Student: How does a binder grip a surface that mixes aromatic and aliphatic patches with charges of both signs? The target is the YchJ-like middle NTF2-like domain-containing protein from Syntrophotalea acetylenica.

Target sequence: MADNSGKNAHMLQEAAQLVLNRCEAFRRNDFRFIFSTYHKDAPFLQAFATCEEYLQYARQHLQGAFRILSCRVIGMRSVAGDEAQVLFCLEVACSGVVQSTVELACIRRVGEKLHYHSGAKRNLSEFSGRVENITFEDFLDSDSLLFF

Starting 94-residue minibinder: SERIRELARELFAIIMMVDVPGKDASPEMFKELRRIGKDVHKNLGKRENLKKIARRLISLMKKILEEVEMPPEQREAVEEVLRRAEEVLRKLEE

Computed backbone of the complex, before any changes:
């Protein structure tokens, strides 16, 4: 039997890398890549019948709407054998205002590949301590979930 | 219809871009904003439901502008969100 702790560490590093790759894709307006990373059951994909519908939405509403200044992973965990969760902090310039959010990404394995399933976002201003003290328990309330 | 779905996607994009200063905003304001976003997602193509949801968003933005102290640039950003939400509601009512 392969070492499960080694497999989990590899999965978590791949999940963190998926988050970072998606952030870079947003910076480059590579929305086709973003669409390709979604899990087939991702709730946000239900808003779109086709990749072309997503691309039209992204060009209309996301392209030029904000600029990602930084994306930093602050935590990773395995929830089940096929799901990883990644906490990350995002710094975004939007309409001349710099804002920071903390996001939870739920990432699921299908076969040998990881896919972005869903996420939740909270403003950093909702927290009073250091960003490194934010934990997965801060996202347990289902009302905090946002789809994107 | 496709027009109604496009208006829902615009509401969703607006909601995703809203940033409310957290120190002076109540936890209830953040929760309501998140609920509105989830409700838009659940109601794609449902004109009457989207009208109700757009009115909830407009009411929330007005409450934020009345009750939350914020820098001028942030106030202008929230006012723009309000204008966009009002325009979407107007189109839904047509």
């Amino acid at each position: 039997m392969a070492d499960n702790s080694g497999k989990n560490a590899h999965m978590l590093q791949e999940a963190a890398q998926l988050v970072l790759n998606r952030c870079e894709a947003f910076r480059r307006n590579d929305f086709r890549f973003i669409f390709s990373t979604y899990h087939k059951d991702a709730p946000f994909l239900q808003a779109f019948a086709t990749c072309e519908e997503y691309l039209q939405y992204a060009r209309q509403h996301l392209q030029g709407a904000f600029r990602i200044l930084s994306c930093r992973v602050i935590g990773m965990r395995s929830v089940a054998g096929d799901e990883a969760q990644v906490l990350f902090c995002l710094e975004v310039a939007c309409s001349g205002v710099v804002q920071s959010t903390v996001e939870l990404a739920c990432i699921r394995r299908v076969g040998e590949k990881l896919h972005y399933h869903s996420g939740a976002k909270r403003n950093l201003s909702e927290f009073s301590g250091r960003v490194e003290n934010i934990t997965f328990e801060d996202f347990l309330d289902s009302d905090s979930l946002l789809f994107f | 219809s496709e027009r109604i779905r496009e208006l829902a996607r615009e509401l969703f994009a607006i909601i995703m871009m809203v940033d409310v200063p957290g120190k002076d905003a109540s936890p209830e304001m953040f929760k309501e904003l998140r609920r509105i976003g989830k409700d838009v997602h659940k109601n794609l193509g449902k004109r009457e439901n989207l009208k109700k949801i757009a009115r909830r968003l407009i009411s929330l933005m007005k409450k934020i502008l009345e009750e939350v102290e914020m820098p001028p640039e942030q106030r202008e950003a929230v006012e723009e969100v309000l204008r966009r939400a009002e325009e979407v509601l107007r189109k839904l009512e047509e």

Tutor: It must cover greasy surface while leaving polar groups with partners. All structures and changes in binding here are computed predictions, unconfirmed by measurement.

Student: Take E10D+K23L. Binder Glu10, in helix 1, rests against target His61, while loop residue Lys23 has no lasting contact.

Tutor: The variant ranks level with the start, which remains the current lead. Asp10 hydrogen-bonds to His61, Leu23 stays unengaged, and the binder shifts, perhaps trading contacts of similar worth.

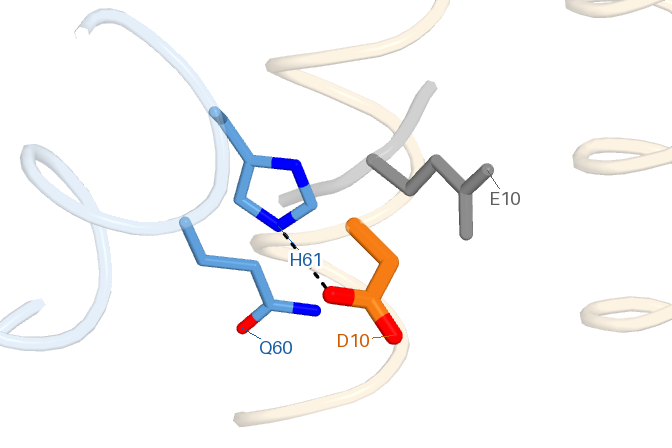
E10D beside target Gln60 and His61, with the old side chain gray, the new one orange and target residues blue. Only one of the repeated predictions is pictured each time, with dashes for its possible hydrogen bonds; the description keeps to bonds found in a majority of the models.

Student: What about D19N+H41Q? Binder Asp19 touches target Gln99 and hydrogen-bonds to Asn123; His41, in helix 2, bonds to the target's Pro43 backbone.

Tutor: It ranks higher, so both substitutions carry forward. Asn19 retains only the Gln99 contact, and Gln41 bonds to the backbone of target Phe147. A neutral amide may be easier to bury than a carboxylate, but either substitution could be responsible.

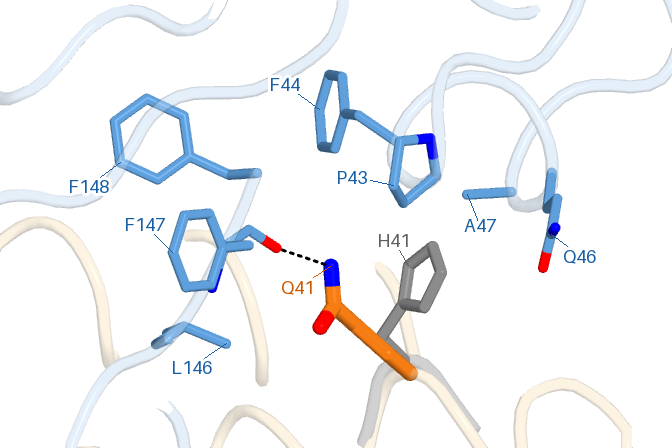
H41Q with target Pro43, Phe44 and Phe147.

Student: And F12Q+G22A, in helix 1? Phe12 lies against target Phe44, Leu146 and Phe148, and Gly22's backbone bonds to target Ser125.

Tutor: That ranks lower than the current lead. The binder moves, with Gln12 just grazing target Tyr57 and Ala22 grazing target Gln99. A polar amide probably covers the hydrophobic patch poorly, though Ala22 may contribute.

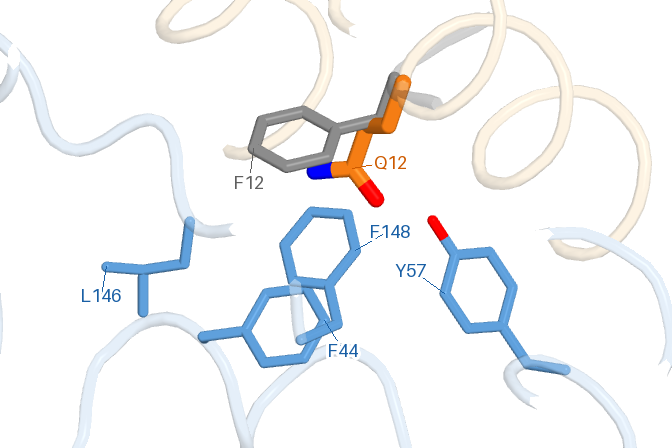
F12Q among target Phe44, Tyr57, Leu146 and Phe148.

Student: In E2D+R34K, binder Glu2 sits near the like-charged target Glu53. Arg34, in helix 2, lies near target Arg122, pairs with Glu126, bonds to the Ser144 backbone and touches Leu145 and Leu146.

Tutor: This variant ranks far lower. Asp2 disengages, and Lys34 keeps the salt bridge and backbone bond but leaves Leu146. Binder Lys38 also loses bonds to the target backbone. Loosening along that loop may matter, but hardly explains so large a drop.

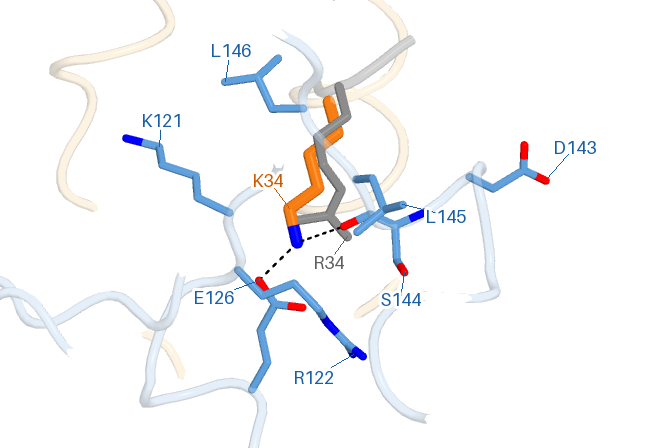
R34K with target Arg122, Glu126, Ser144 and Leu146.

Student: How does M17E+N19D fare? In helix 1, Met17 contacts target Ala65 and Phe66, and Asn19 contacts target Gln99.

Tutor: It ranks lower. Asp19 regains the bond to target Asn123, but Glu17 merely brushes target His61. Replacing a nonpolar contact with a charge is a plausible cost.

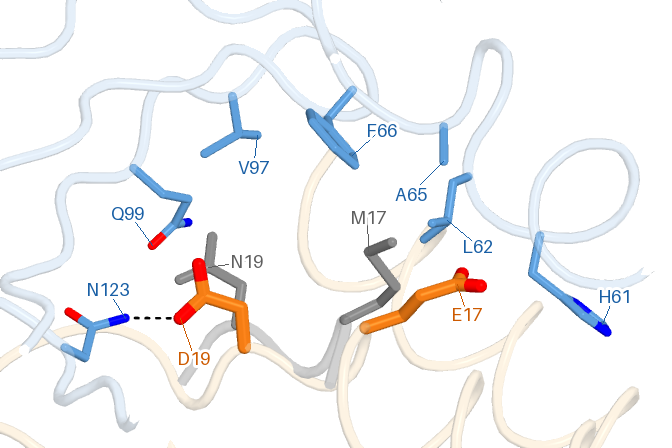
M17E+N19D with target His61, Phe66, Gln99 and Asn123.

Student: Consider R9Y+A13R, also in helix 1. Arg9 forms a salt bridge with target Glu53, bonds to the Ala47 backbone and leans on Phe48 and Tyr57. Ala13 meets target Tyr57 and His61.

Tutor: The pair ranks far lower. Tyr9 preserves everything except the salt bridge, while Arg13 touches only His61. Both lost charge pairing and crowding at position 13 could hurt.

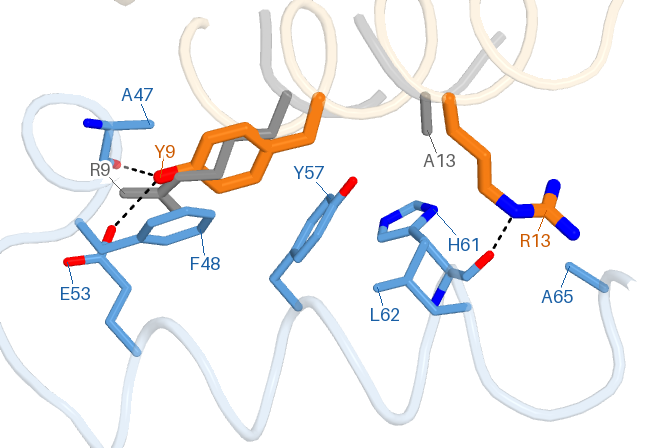
R9Y+A13R with target Phe48, Glu53, Tyr57 and His61.

Student: What of E10R+N19S, where the old residues touch target His61 and Gln99, respectively?

Tutor: The ranking is essentially unchanged, and the current lead stays. Arg10 still meets His61, and Ser19 skims target Val97 and Gln99. Position 10 seems to tolerate either charge.

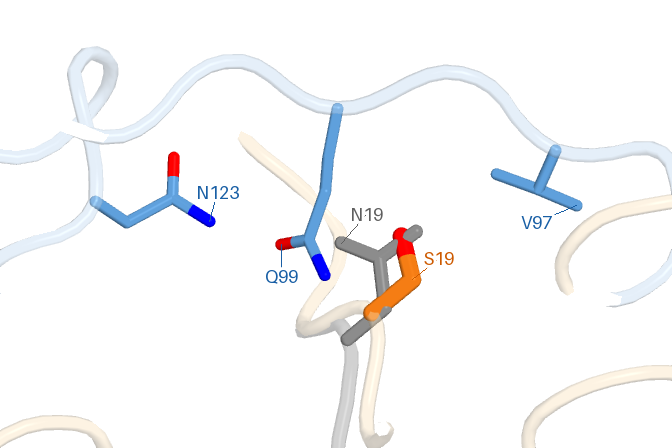
N19S near target Val97, Gln99 and Asn123.

Student: And M16I+N19D+G22S? Binder Met16 touches target Phe148 and Lys121, bonding to the latter through its backbone. Asn19 meets target Gln99, and Gly22 bonds to target Ser125.

Tutor: Together they rank lower. Ile16 keeps the bond and Phe148 but no longer nestles against Lys121; Asp19 and Ser22 keep their partners. Isoleucine's branching or the restored charge may fit less well.

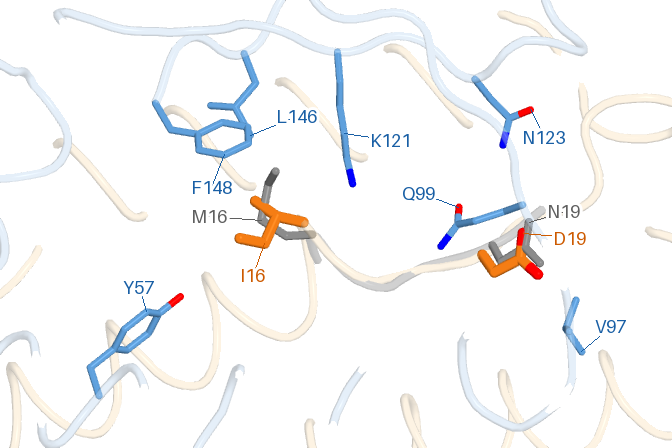
M16I+N19D with target Gln99, Lys121 and Phe148.

Student: In R5H+F30L, Arg5 of helix 1 bonds to the target's Ala47 backbone, and Phe30 of helix 2 covers target Asn123 and Glu126.

Tutor: This one ranks lower. His5 finds no stable partner, and Leu30 touches only Glu126, suggesting that both replacements lack reach.

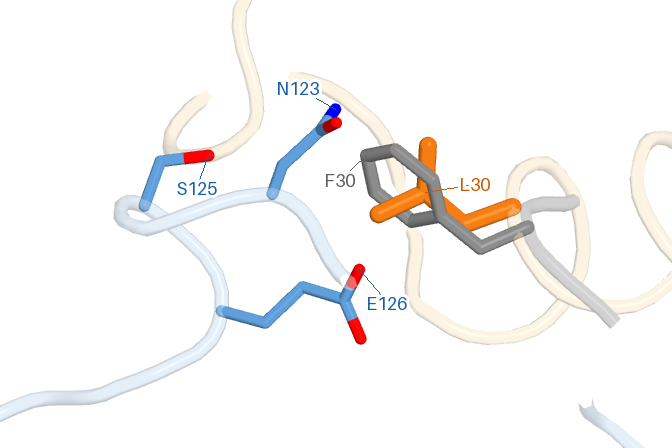
F30L beside target Asn123, Ser125 and Glu126.

Student: What happens with P21V+S59A+R83E? Pro21, in helix 1, grazes target Ser125. Ser59 and Arg83, in helices 3 and 4, make no persistent target contact.

Tutor: It ranks far higher and becomes the current lead. The binder resettles, with Val21 against target Cys94 and Met16 against target Phe66 and Phe147. Removing proline may free the helix end to fit this nonpolar surface, although the other substitutions could act through the fold.

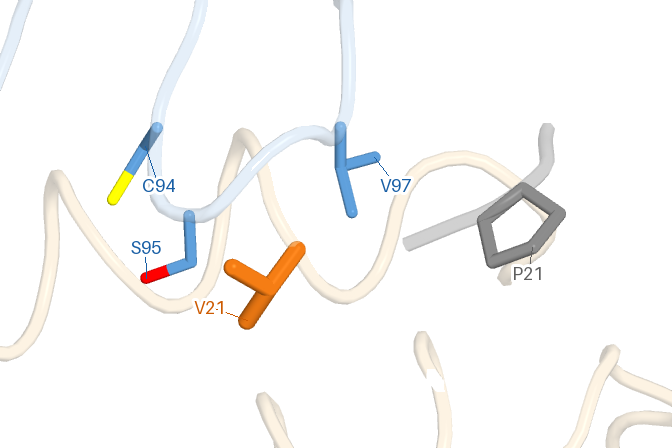
P21V near target Cys94, Ser95 and Val97, with the old binder laid onto the new pose.

Student: From there, take M16V+V20H+R34N. Met16 has those two phenylalanines, and binder Val20 touches target Phe66, Cys94, Val97 and Gln99. Arg34 holds target Glu126 and the loop from Asp143 to Leu145.

Tutor: The variant ranks lower. Val16 keeps both rings, and His20 adds hydrogen bonds to Gln99 and the Cys94 and Val97 backbones, but Asn34 loses the salt bridge. The new bonds may not repay that loss and the burial of a polar ring.

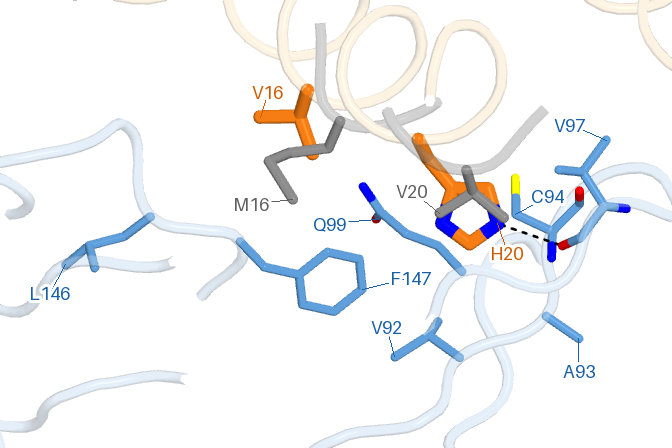
M16V+V20H with target Cys94, Val97, Gln99 and Phe147.

Student: How about R5M+M17Q+R84N? Arg5 now bonds to the target's Gln46 and Ala47 backbones, Met17 touches target Phe66 and Cys94, and Arg84 in helix 4 brushes target His61.

Tutor: It ranks about even and is not kept. Met5 rests on Ala47, Gln17 keeps both partners, and Asn84 disengages. Packing may offset the lost bonds, and neutral glutamine seems a passable substitute for methionine.

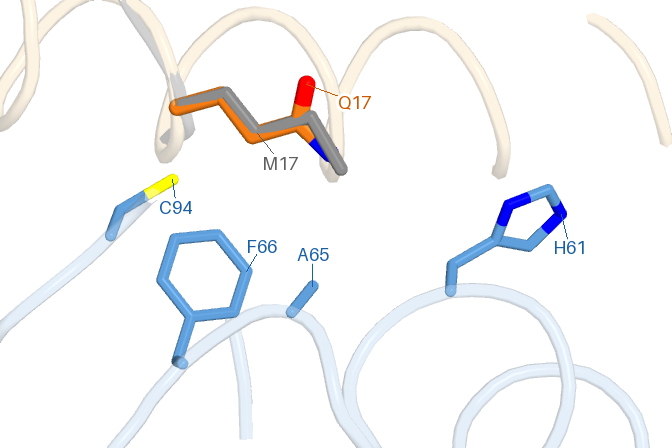
M17Q with target His61, Ala65, Phe66 and Cys94.

Student: And R5N+M16E+R34S? The old residues engage, in order, the target's Gln46 and Ala47, Phe66 and Phe147, and Glu126 and the Asp143 loop.

Tutor: There is no clear change in rank, so the current lead stands. Asn5 loses contact, and Ser34 keeps only a bond to the Asp143 backbone. Glu16 retains both rings, bonds to the Phe147 backbone and pairs with target Lys121, which may compensate.

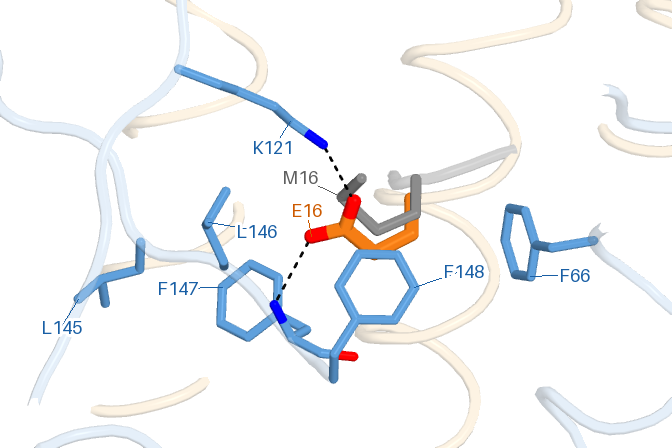
M16E among target Phe66, Lys121, Phe147 and Phe148.

Student: What if those two arginines, with the same partners, change through R5A+R34I?

Tutor: Then the design ranks lower. Ala5 has no steady partner, and Ile34 touches target Asp143 and Ser144 without a salt bridge or hydrogen bond. Apparently nothing makes up for the polar losses.

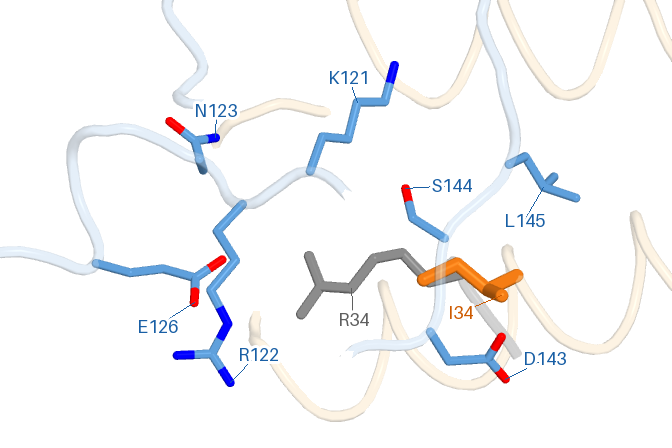
R34I with target Glu126, Asp143 and Ser144.

Student: In V21Y+R35K+Q41Y, Val21 touches target Cys94. On helix 2, Arg35 touches target Asp143, and Gln41 now bonds to the target's Pro43 backbone.

Tutor: That combination ranks lower. Tyr21 adds target Ser95 and Val97, but Lys35 scarcely reaches Asp143, and Tyr41 trades its bond for contact with target Leu145. Binder Met17 also leaves Cys94, so the added bulk may disturb neighboring contacts.

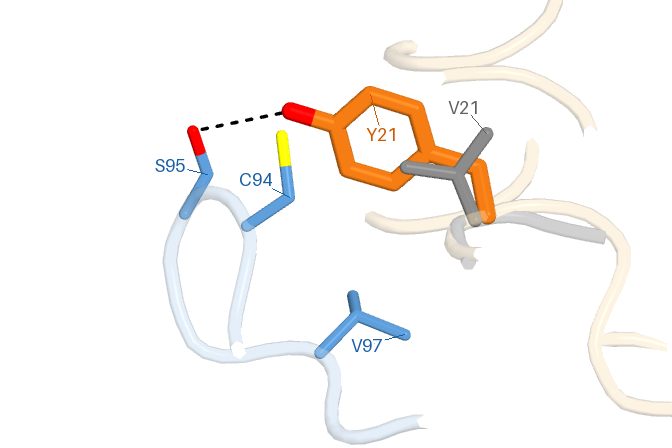
V21Y beside target Cys94, Ser95 and Val97.

Student: And E2D+F30L+L44F? Glu2 neighbors target Glu53, Phe30 covers target Asn123 and Glu126, and the binder's loop residue Leu44 meets target Gln46 and Ala47.

Tutor: It ranks lower than the current lead. Asp2 disengages, Leu30 keeps only Asn123, and Phe44 only Ala47. Leucine again covers less than phenylalanine at position 30, a possible cause, though never isolated.

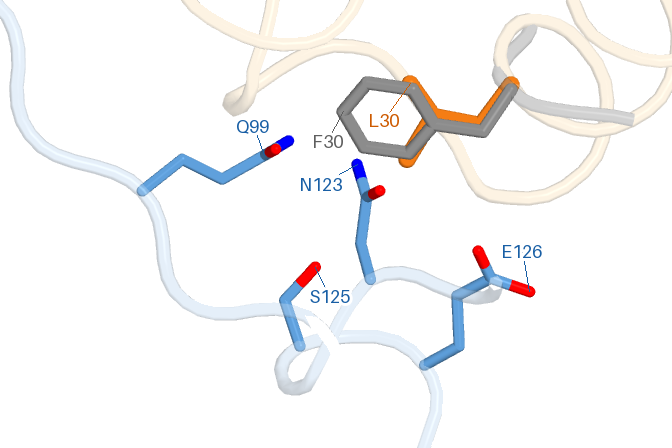
F30L with target Gln99, Asn123, Ser125 and Glu126.

Student: Which design ranks highest overall?

Tutor: The one carrying D19N+H41Q and P21V+S59A+R83E, which ranks far higher than the start and has a confidently predicted interface.

Its sequence: SERIRELARELFAIIMMVNVVGKDASPEMFKELRRIGKDVQKNLGKRENLKKIARRLIALMKKILEEVEMPPEQREAVEEVLERAEEVLRKLEE

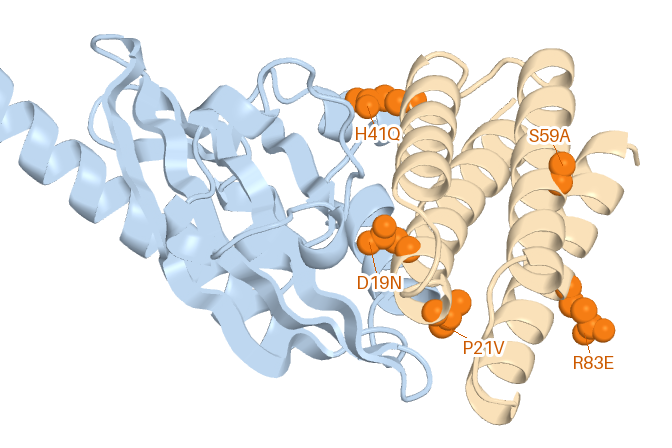
The final complex, with the target pale blue, the binder pale orange and side chains that differ from the start as orange spheres.

Student: So what does this target want from a binder?

Tutor: Substitutions come in groups, so individual preferences are inferences. The predictions favor a nonpolar face on helix 1: aromatic Phe12 against target Phe44, with Met16, Met17, Val20 and Val21 across target Phe66, Cys94, Val97 and Phe147. Long side chains without early branching seem to suit position 16, including glutamate that reaches target Lys121.

Around that face, they favor Arg9 and Arg34 paired with target Glu53 and Glu126, neutral amides at 19 and 41, a small residue at 13 and phenylalanine at 30. Position 10 appears permissive. They disfavor variants with a polar residue at 12, an acid at 17, bulky rings at 20 or 21, or salt bridges removed without compensation.